The target is the bacterial quinol monooxygenase YgiN.

Target sequence: MKFIKSAFTILALIFLTYSCGVQNKMKTTTPRDEMLIRISEIKIEEQYLEEYIKILKYEAEASVRLEPGVISIYPMFQKENPTEIRILEIYADNEAYKAHLETPHFKEYKSSTLNMVESLKLIDMEAIDGETMSKIFKKLE

Starting nanobody, numbered sequentially along the chain: DVQLVESGGGLVQPGGSLRLSCAASESSFSKRKMAWYRQGPGEQRELVAVIFAEGIPQYADSVKGRFTISRDNAKNMVYLLMSNLRPEDTAVYYCNRNENSPWGQGTQVTVSS

Folding the sequences together gives this model.
Amino acid sequence: MKFIKSAFTILALIFLTYSCGVQNKMKTTTPRDEMLIRISEIKIEEQYLEEYIKILKYEAEASVRLEPGVISIYPMFQKENPTEIRILEIYADNEAYKAHLETPHFKEYKSSTLNMVESLKLIDMEAIDGETMSKIFKKLE
Amino acid sequence: DVQLVESGGGLVQPGGSLRLSCAASESSFSKRKMAWYRQGPGEQRELVAVIFAEGIPQYADSVKGRFTISRDNAKNMVYLLMSNLRPEDTAVYYCNRNENSPWGQGTQVTVSS
Repeated sequence: MKFIKSAFTILALIFLTYSCGVQNKMKTTTPRDEMLIRISEIKIEEQYLEEYIKILKYEAEASVRLEPGVISIYPMFQKENPTEIRILEIYADNEAYKAHLETPHFKEYKSSTLNMVESLKLIDMEAIDGETMSKIFKKLE
Repeated sequence: DVQLVESGGGLVQPGGSLRLSCAASESSFSKRKMAWYRQGPGEQRELVAVIFAEGIPQYADSVKGRFTISRDNAKNMVYLLMSNLRPEDTAVYYCNRNENSPWGQGTQVTVSS
């Protein structure tokens, strides 16, 4: 950056970057403060469980690999009630969530599983300690 | 036993709208997924839309963006608002909780110019 080229040019550039960059940088947000965190509670009709798990595994893998804004799609089932699925979903922000809904892999998941789902609850969550979350996942590396 | 009464069908021109209603007589209605199905002439019955107990809707690709499913748990009612109707939407429409539960009589929707 050549801050000495002219006072007016430098002031104009600083003002433009200050208006946009400072607003973006001066927000109190970190990725953790804007994260959308959700537990999906899903019950699958027993006859479809095996097929559903294959589809869900593909969707979760594709989402994490292809979408930088998908921090977690971590599907689980209850050990004693395998048709009871739980998904820990973490998105970087609301825009990341909206983008996720428009992906081909998510749309294919929804269309393919429409007749397999017996119940669905989406439970919004708040992190108790967002600072520790990134350390937990690094232990798997 | 659940009694399901579909209503609101009729004859409509392409591009028109209809609102279907489903009255259920079961006390556990508010805890159940409900769905709309349809069966066209010579076709198998197909799933059109679902609405879960908490009110989350899902749709078949063929109707997404044109149909809206909703529920009123206080009245034990499920609705299907059909917009921008096409001749391909001509069918008998049924509400049910799943494919294995007894069916109602259905309501005929005919889209014809």

All structures and binding effects described here are computational predictions, not experimental measurements.

## Mutant 1: E54→W and E99→S

Substituting E54→W in the binder's CDR2 and E99→S in CDR3 makes predicted affinity fall sharply. In the starting design, E54 lies against target K121, while E99 only grazes target Y48. The mutant cannot be placed reliably on the target. Tryptophan may be too bulky beside K121, but the two substitutions cannot be judged separately. The starting design remains the current lead.

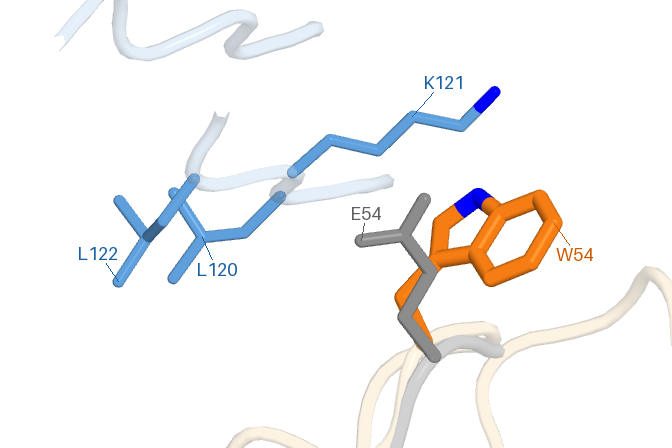
E54→W near target L120, K121 and L122, overlaid on the earlier pose, with the old side chain gray, the new one orange and target residues blue. Only one of the repeated predictions is pictured each time, with dashes for its possible hydrogen bonds; some don't hold up in repeat predictions, and the text doesn't count them.

## Mutant 2: S28→T

With S28→T in CDR1, predicted affinity is essentially unchanged. Neither serine nor threonine makes a lasting contact with the target, so the extra methyl group probably has nothing to act on. The substitution is not kept.

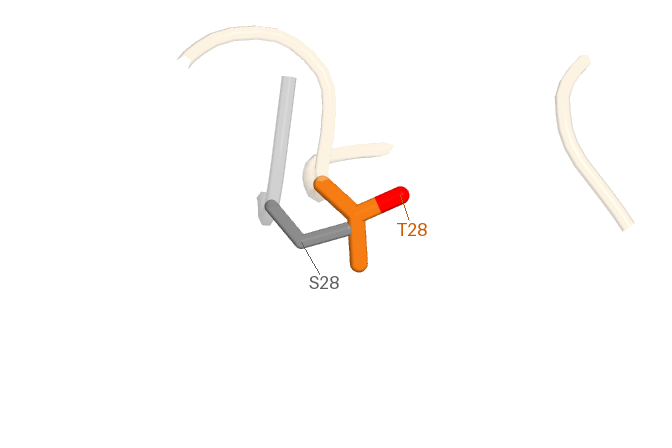
S28→T, with no target residue near enough to be drawn.

## Mutant 3: I56→S

Predicted affinity falls steeply with I56→S in CDR2. Isoleucine rests on L120 and L122, two nonpolar side chains of a target strand, whereas the serine mutant has no dependable binding pose. A small polar residue probably cannot cover these leucines, which suggests that their burial matters. I56 stays.

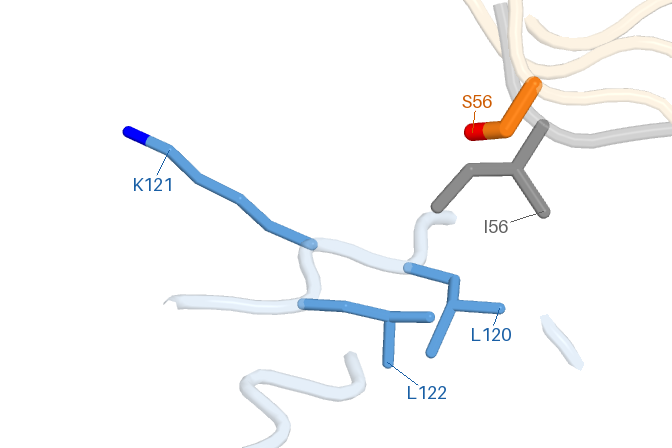
I56→S beside target L120, K121 and L122.

## Mutant 4: E54→P and Y59→M

The CDR2 pair E54→P and Y59→M brings a large fall in predicted affinity, and neither is kept. In the current lead, E54 meets target K121 and Y59 just brushes target L114; the mutant's position is uncertain. Proline restricts the backbone and lacks an amide hydrogen, so it may distort the loop, although this pair does not isolate its effect.

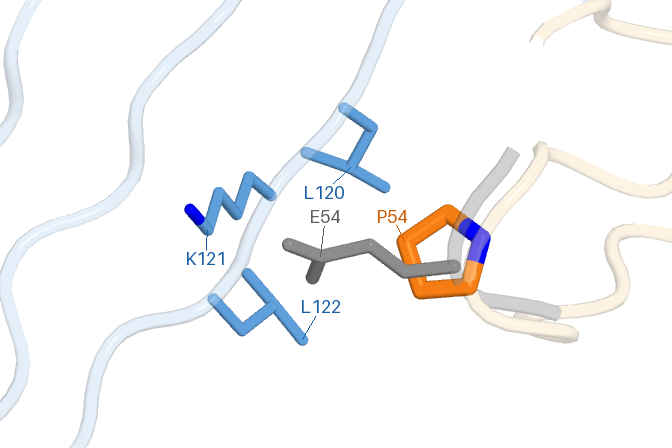
E54→P beside target L120, K121 and L122.

## Mutant 5: Q58→G and S101→A

Predicted affinity rises when Q58→G in CDR2 is combined with S101→A in CDR3. Q58 makes glancing contacts with target K110, L114 and L120, of which glycine retains only the one with L114. Residue 101 has no persistent target contact in either form. Removing the glutamine side chain might let CDR2 settle more comfortably, but the contacts neither explain the gain nor assign it to one substitution. Both pass into the new lead.

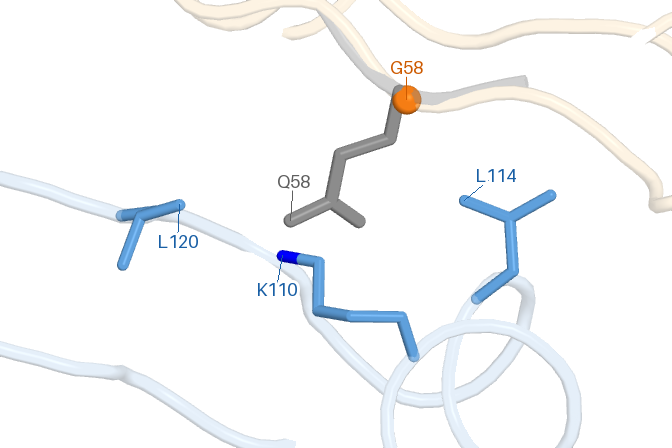
Q58→G with target K110, L114 and L120.

## Mutant 6: V50→G and N98→F

Introducing V50→G in CDR2 and N98→F in CDR3 causes predicted affinity to fall substantially. V50 sits against L114 on a target helix, and N98 is in marginal contact with target E45. No credible pose emerges for the mutant. Glycine removes nonpolar surface, while phenylalanine introduces a large ring near a charged group; either could be responsible. Both are discarded.

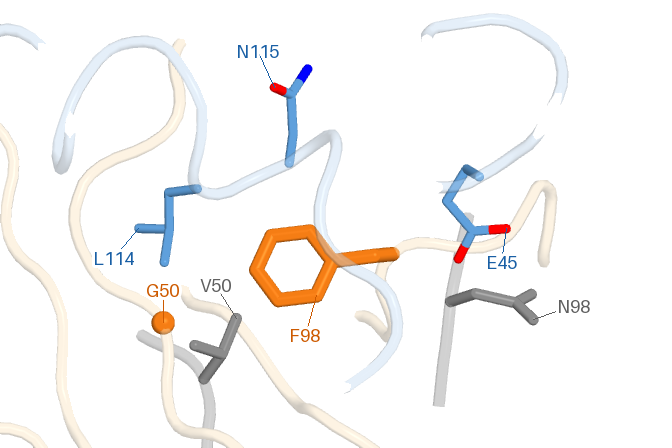
N98→F and V50→G with target E45, L114 and N115.

## Mutant 7: G58→Y

On its own, G58→Y produces a steep fall in predicted affinity. Glycine only skims target L114, and with tyrosine the complex is no longer modelled convincingly. This CDR2 position seems to accept glycine or a flexible glutamine but to lack room for a rigid aromatic ring. The current lead keeps G58.

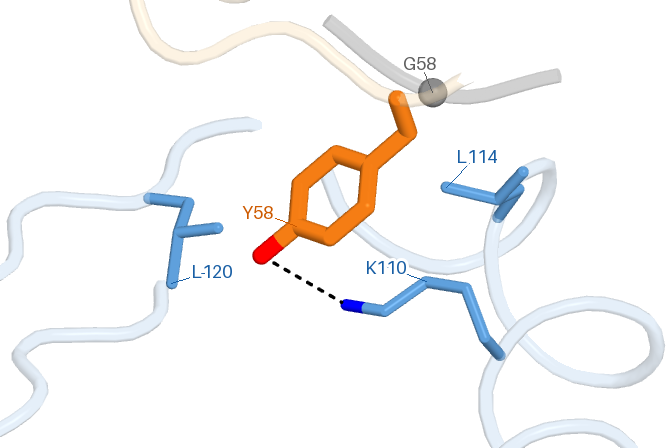
G58→Y near target K110, L114 and L120.

## Mutant 8: K33→N and F52→I

Together, K33→N in CDR1 and F52→I in CDR2 send predicted affinity down sharply. K33 forms a salt bridge with target E45 and a hydrogen bond to the backbone of target V117. F52 lies along target V117, E118, S119 and L120. Asparagine lacks lysine's charge and reach, and isoleucine lacks the flat face of the ring. Either loss could explain why the mutant finds no reliable pose, and neither substitution is retained.

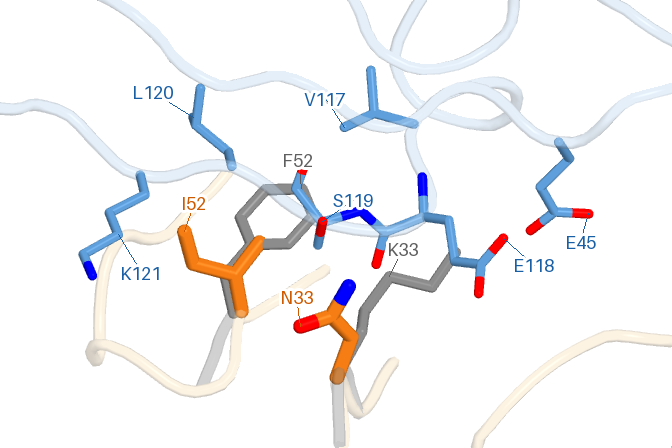
F52→I and K33→N overlaid on the earlier pose, with target E45 and V117 through K121.

## Mutant 9: E54→M

Predicted affinity falls heavily with E54→M alone. Glutamate lies against target K121, but the methionine mutant cannot be positioned with confidence. A long nonpolar side chain may suit this spot poorly, since it occupies space without offering a good polar partner to the lysine or the nearby backbone. The current lead is unchanged.

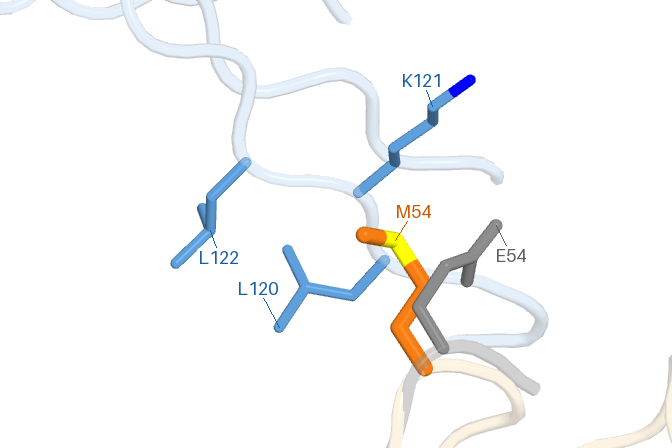
E54→M beside target L120, K121 and L122.

## Mutant 10: I56→T and N98→Y

A large fall in predicted affinity follows I56→T with N98→Y, and both are dropped. The current lead has I56 on target L120 and L122 and N98 at the fringe of target E45; the mutant's pose is unresolved. Threonine keeps isoleucine's branching but is smaller and more polar, so the result echoes I56→S. However, both mutants with an aromatic residue at 98 also fare badly, leaving the cause open.

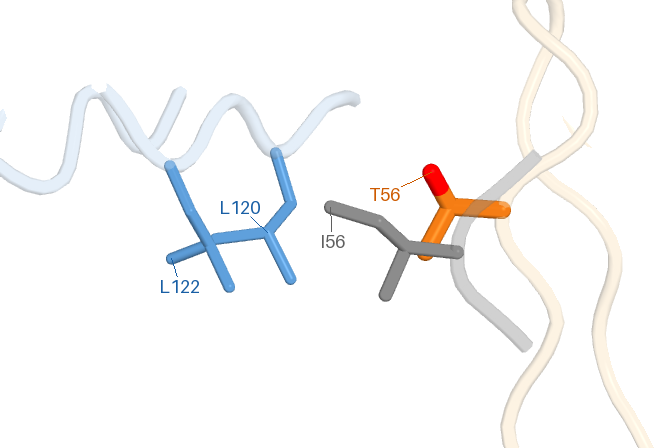
I56→T with target L120 and L122.

## Mutant 11: E54→Y and G58→Q

When E54→Y accompanies the reversion G58→Q, predicted affinity falls markedly. E54 contacts target K121 and G58 lightly touches target L114, while the mutant yields no trustworthy arrangement. Because the starting design holds its pose with Q58, tyrosine is the likelier cause, consistent with the results for other large residues at 54. Neither substitution is carried forward.

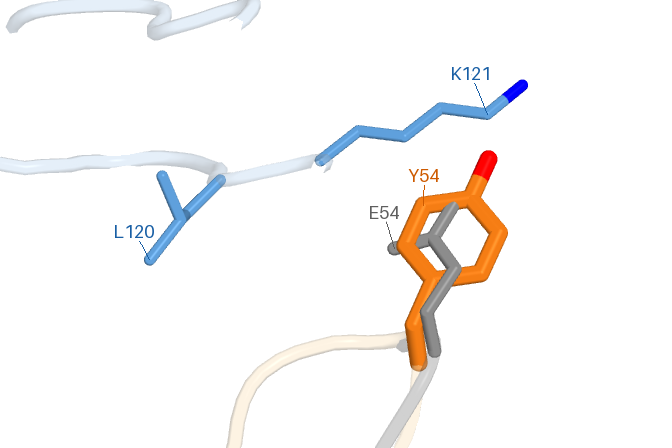
E54→Y beside target L120 and K121.

## Mutant 12: E54→S

With E54→S, predicted affinity rises. Glutamate's contact with target K121 gives way to a hydrogen bond between S54 and the backbone of target L120, and binder V50 loses its contact with target L114. A negative charge therefore appears unnecessary here. A short polar residue seems able to approach the strand's backbone in a way that the bulkier replacements and proline may not. This mutant becomes the current lead.

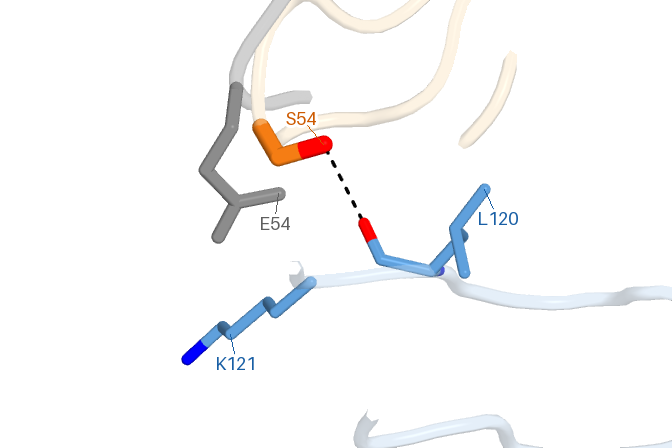
E54→S beside target L120 and K121.

## Mutant 13: K33→M

The substitution K33→M makes predicted affinity fall sharply. In the current lead, lysine pairs with target E45, hydrogen-bonds to the V117 backbone and rests against E118. The mutant has no well-defined pose. Methionine is similar in size but lacks the charged amino group, which points to the polar interactions as lysine's main contribution. K33 is retained.

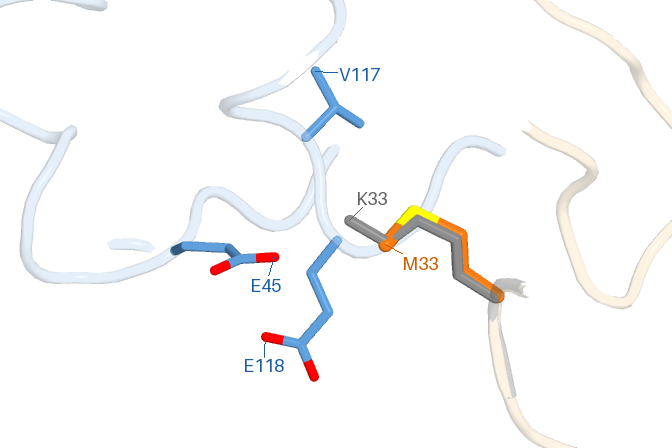
K33→M overlaid on the earlier pose, with target E45, V117 and E118.

## Mutant 14: F52→Y

Predicted affinity rises with F52→Y. Tyrosine covers the same target residues as phenylalanine, V117 through L120, so the aromatic packing is preserved. Its hydroxyl may suit this partly polar surface, but no new hydrogen bond appears, and the contacts do not account for the improvement. Y52 joins the current lead.

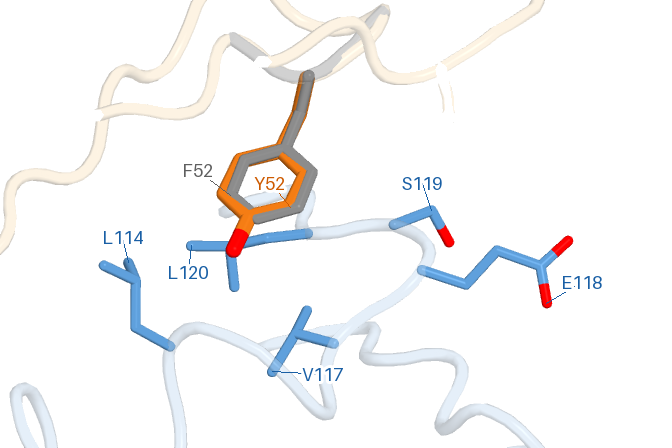
F52→Y with target L114, V117, E118, S119 and L120.

## Mutant 15: K33→R and Y59→L

Pairing K33→R with Y59→L leads to a large fall in predicted affinity. Yet arginine keeps both the salt bridge to target E45 and the hydrogen bond to the V117 backbone, and leucine grazes target L114 just as tyrosine does. The contacts thus leave the loss unexplained. Arginine's broader charged group may fit less well, but leucine could also contribute. Both are set aside.

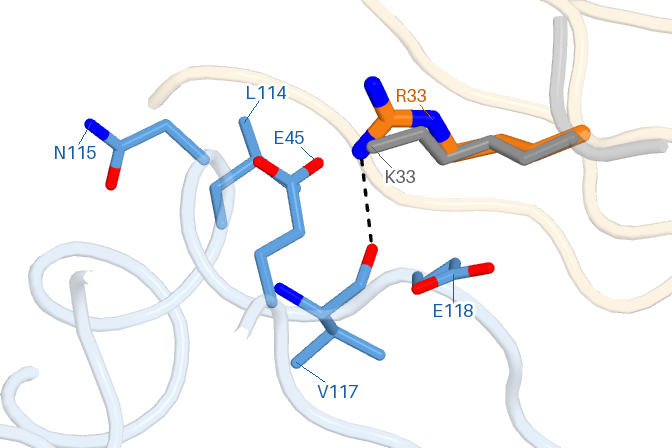
K33→R with target E45, L114, N115, V117 and E118.

## Mutant 16: Y59→M

Predicted affinity holds about level with Y59→M alone. Methionine, like tyrosine, makes only slight contact with target L114, so the ring seems dispensable. This tolerance suggests that E54→P drives the loss in mutant 4 and, less directly, that K33→R does so in mutant 15. The current lead keeps Y59.

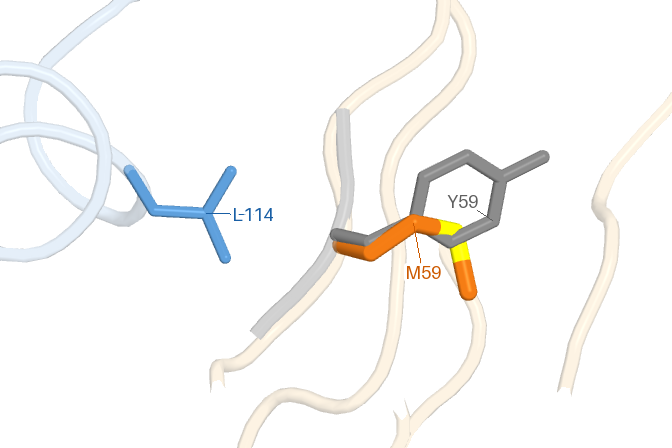
Y59→M near target L114.

## What the target favors

The best design overall is mutant 14, which carries F52→Y, E54→S, Q58→G and S101→A. Its predicted affinity is far above that of the starting design, and its interface is modelled with moderate confidence.

Final sequence: DVQLVESGGGLVQPGGSLRLSCAASESSFSKRKMAWYRQGPGEQRELVAVIYASGIPGYADSVKGRFTISRDNAKNMVYLLMSNLRPEDTAVYYCNRNENAPWGQGTQVTVSS

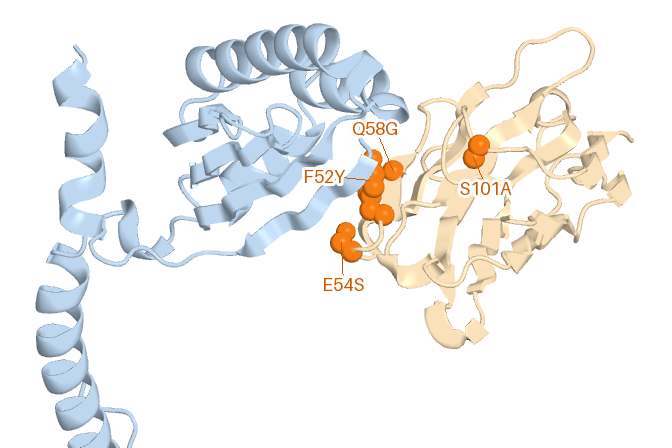
The final complex, with the target pale blue, the binder pale orange and side chains that differ from the start shown as orange spheres.

The predictions favor a binder that lays CDR2 along the target from V117 to L122. This calls for an aromatic ring at binder position 52, preferably tyrosine, a small polar serine at 54 to hydrogen-bond to the L120 backbone, and a nonpolar isoleucine at 56 against L120, K121 and L122. In CDR1, lysine is favored at 33, where it engages both target E45 and the V117 backbone. On the target helix, framework residue L47 covers L114 and N115, and V50 again meets L114 in the final model. Glycine suits position 58, although its gain is seen only together with A101.

The predictions disfavor removing the charge at 33, placing a large nonpolar or aromatic residue at 54, making 56 small and polar, and putting tyrosine at 58. Arginine at 33, proline at 54, glycine at 50, isoleucine at 52 and aromatic residues at 98 are also suspect, though each is tested only alongside another substitution. Threonine at 28 and methionine at 59 make little predicted difference.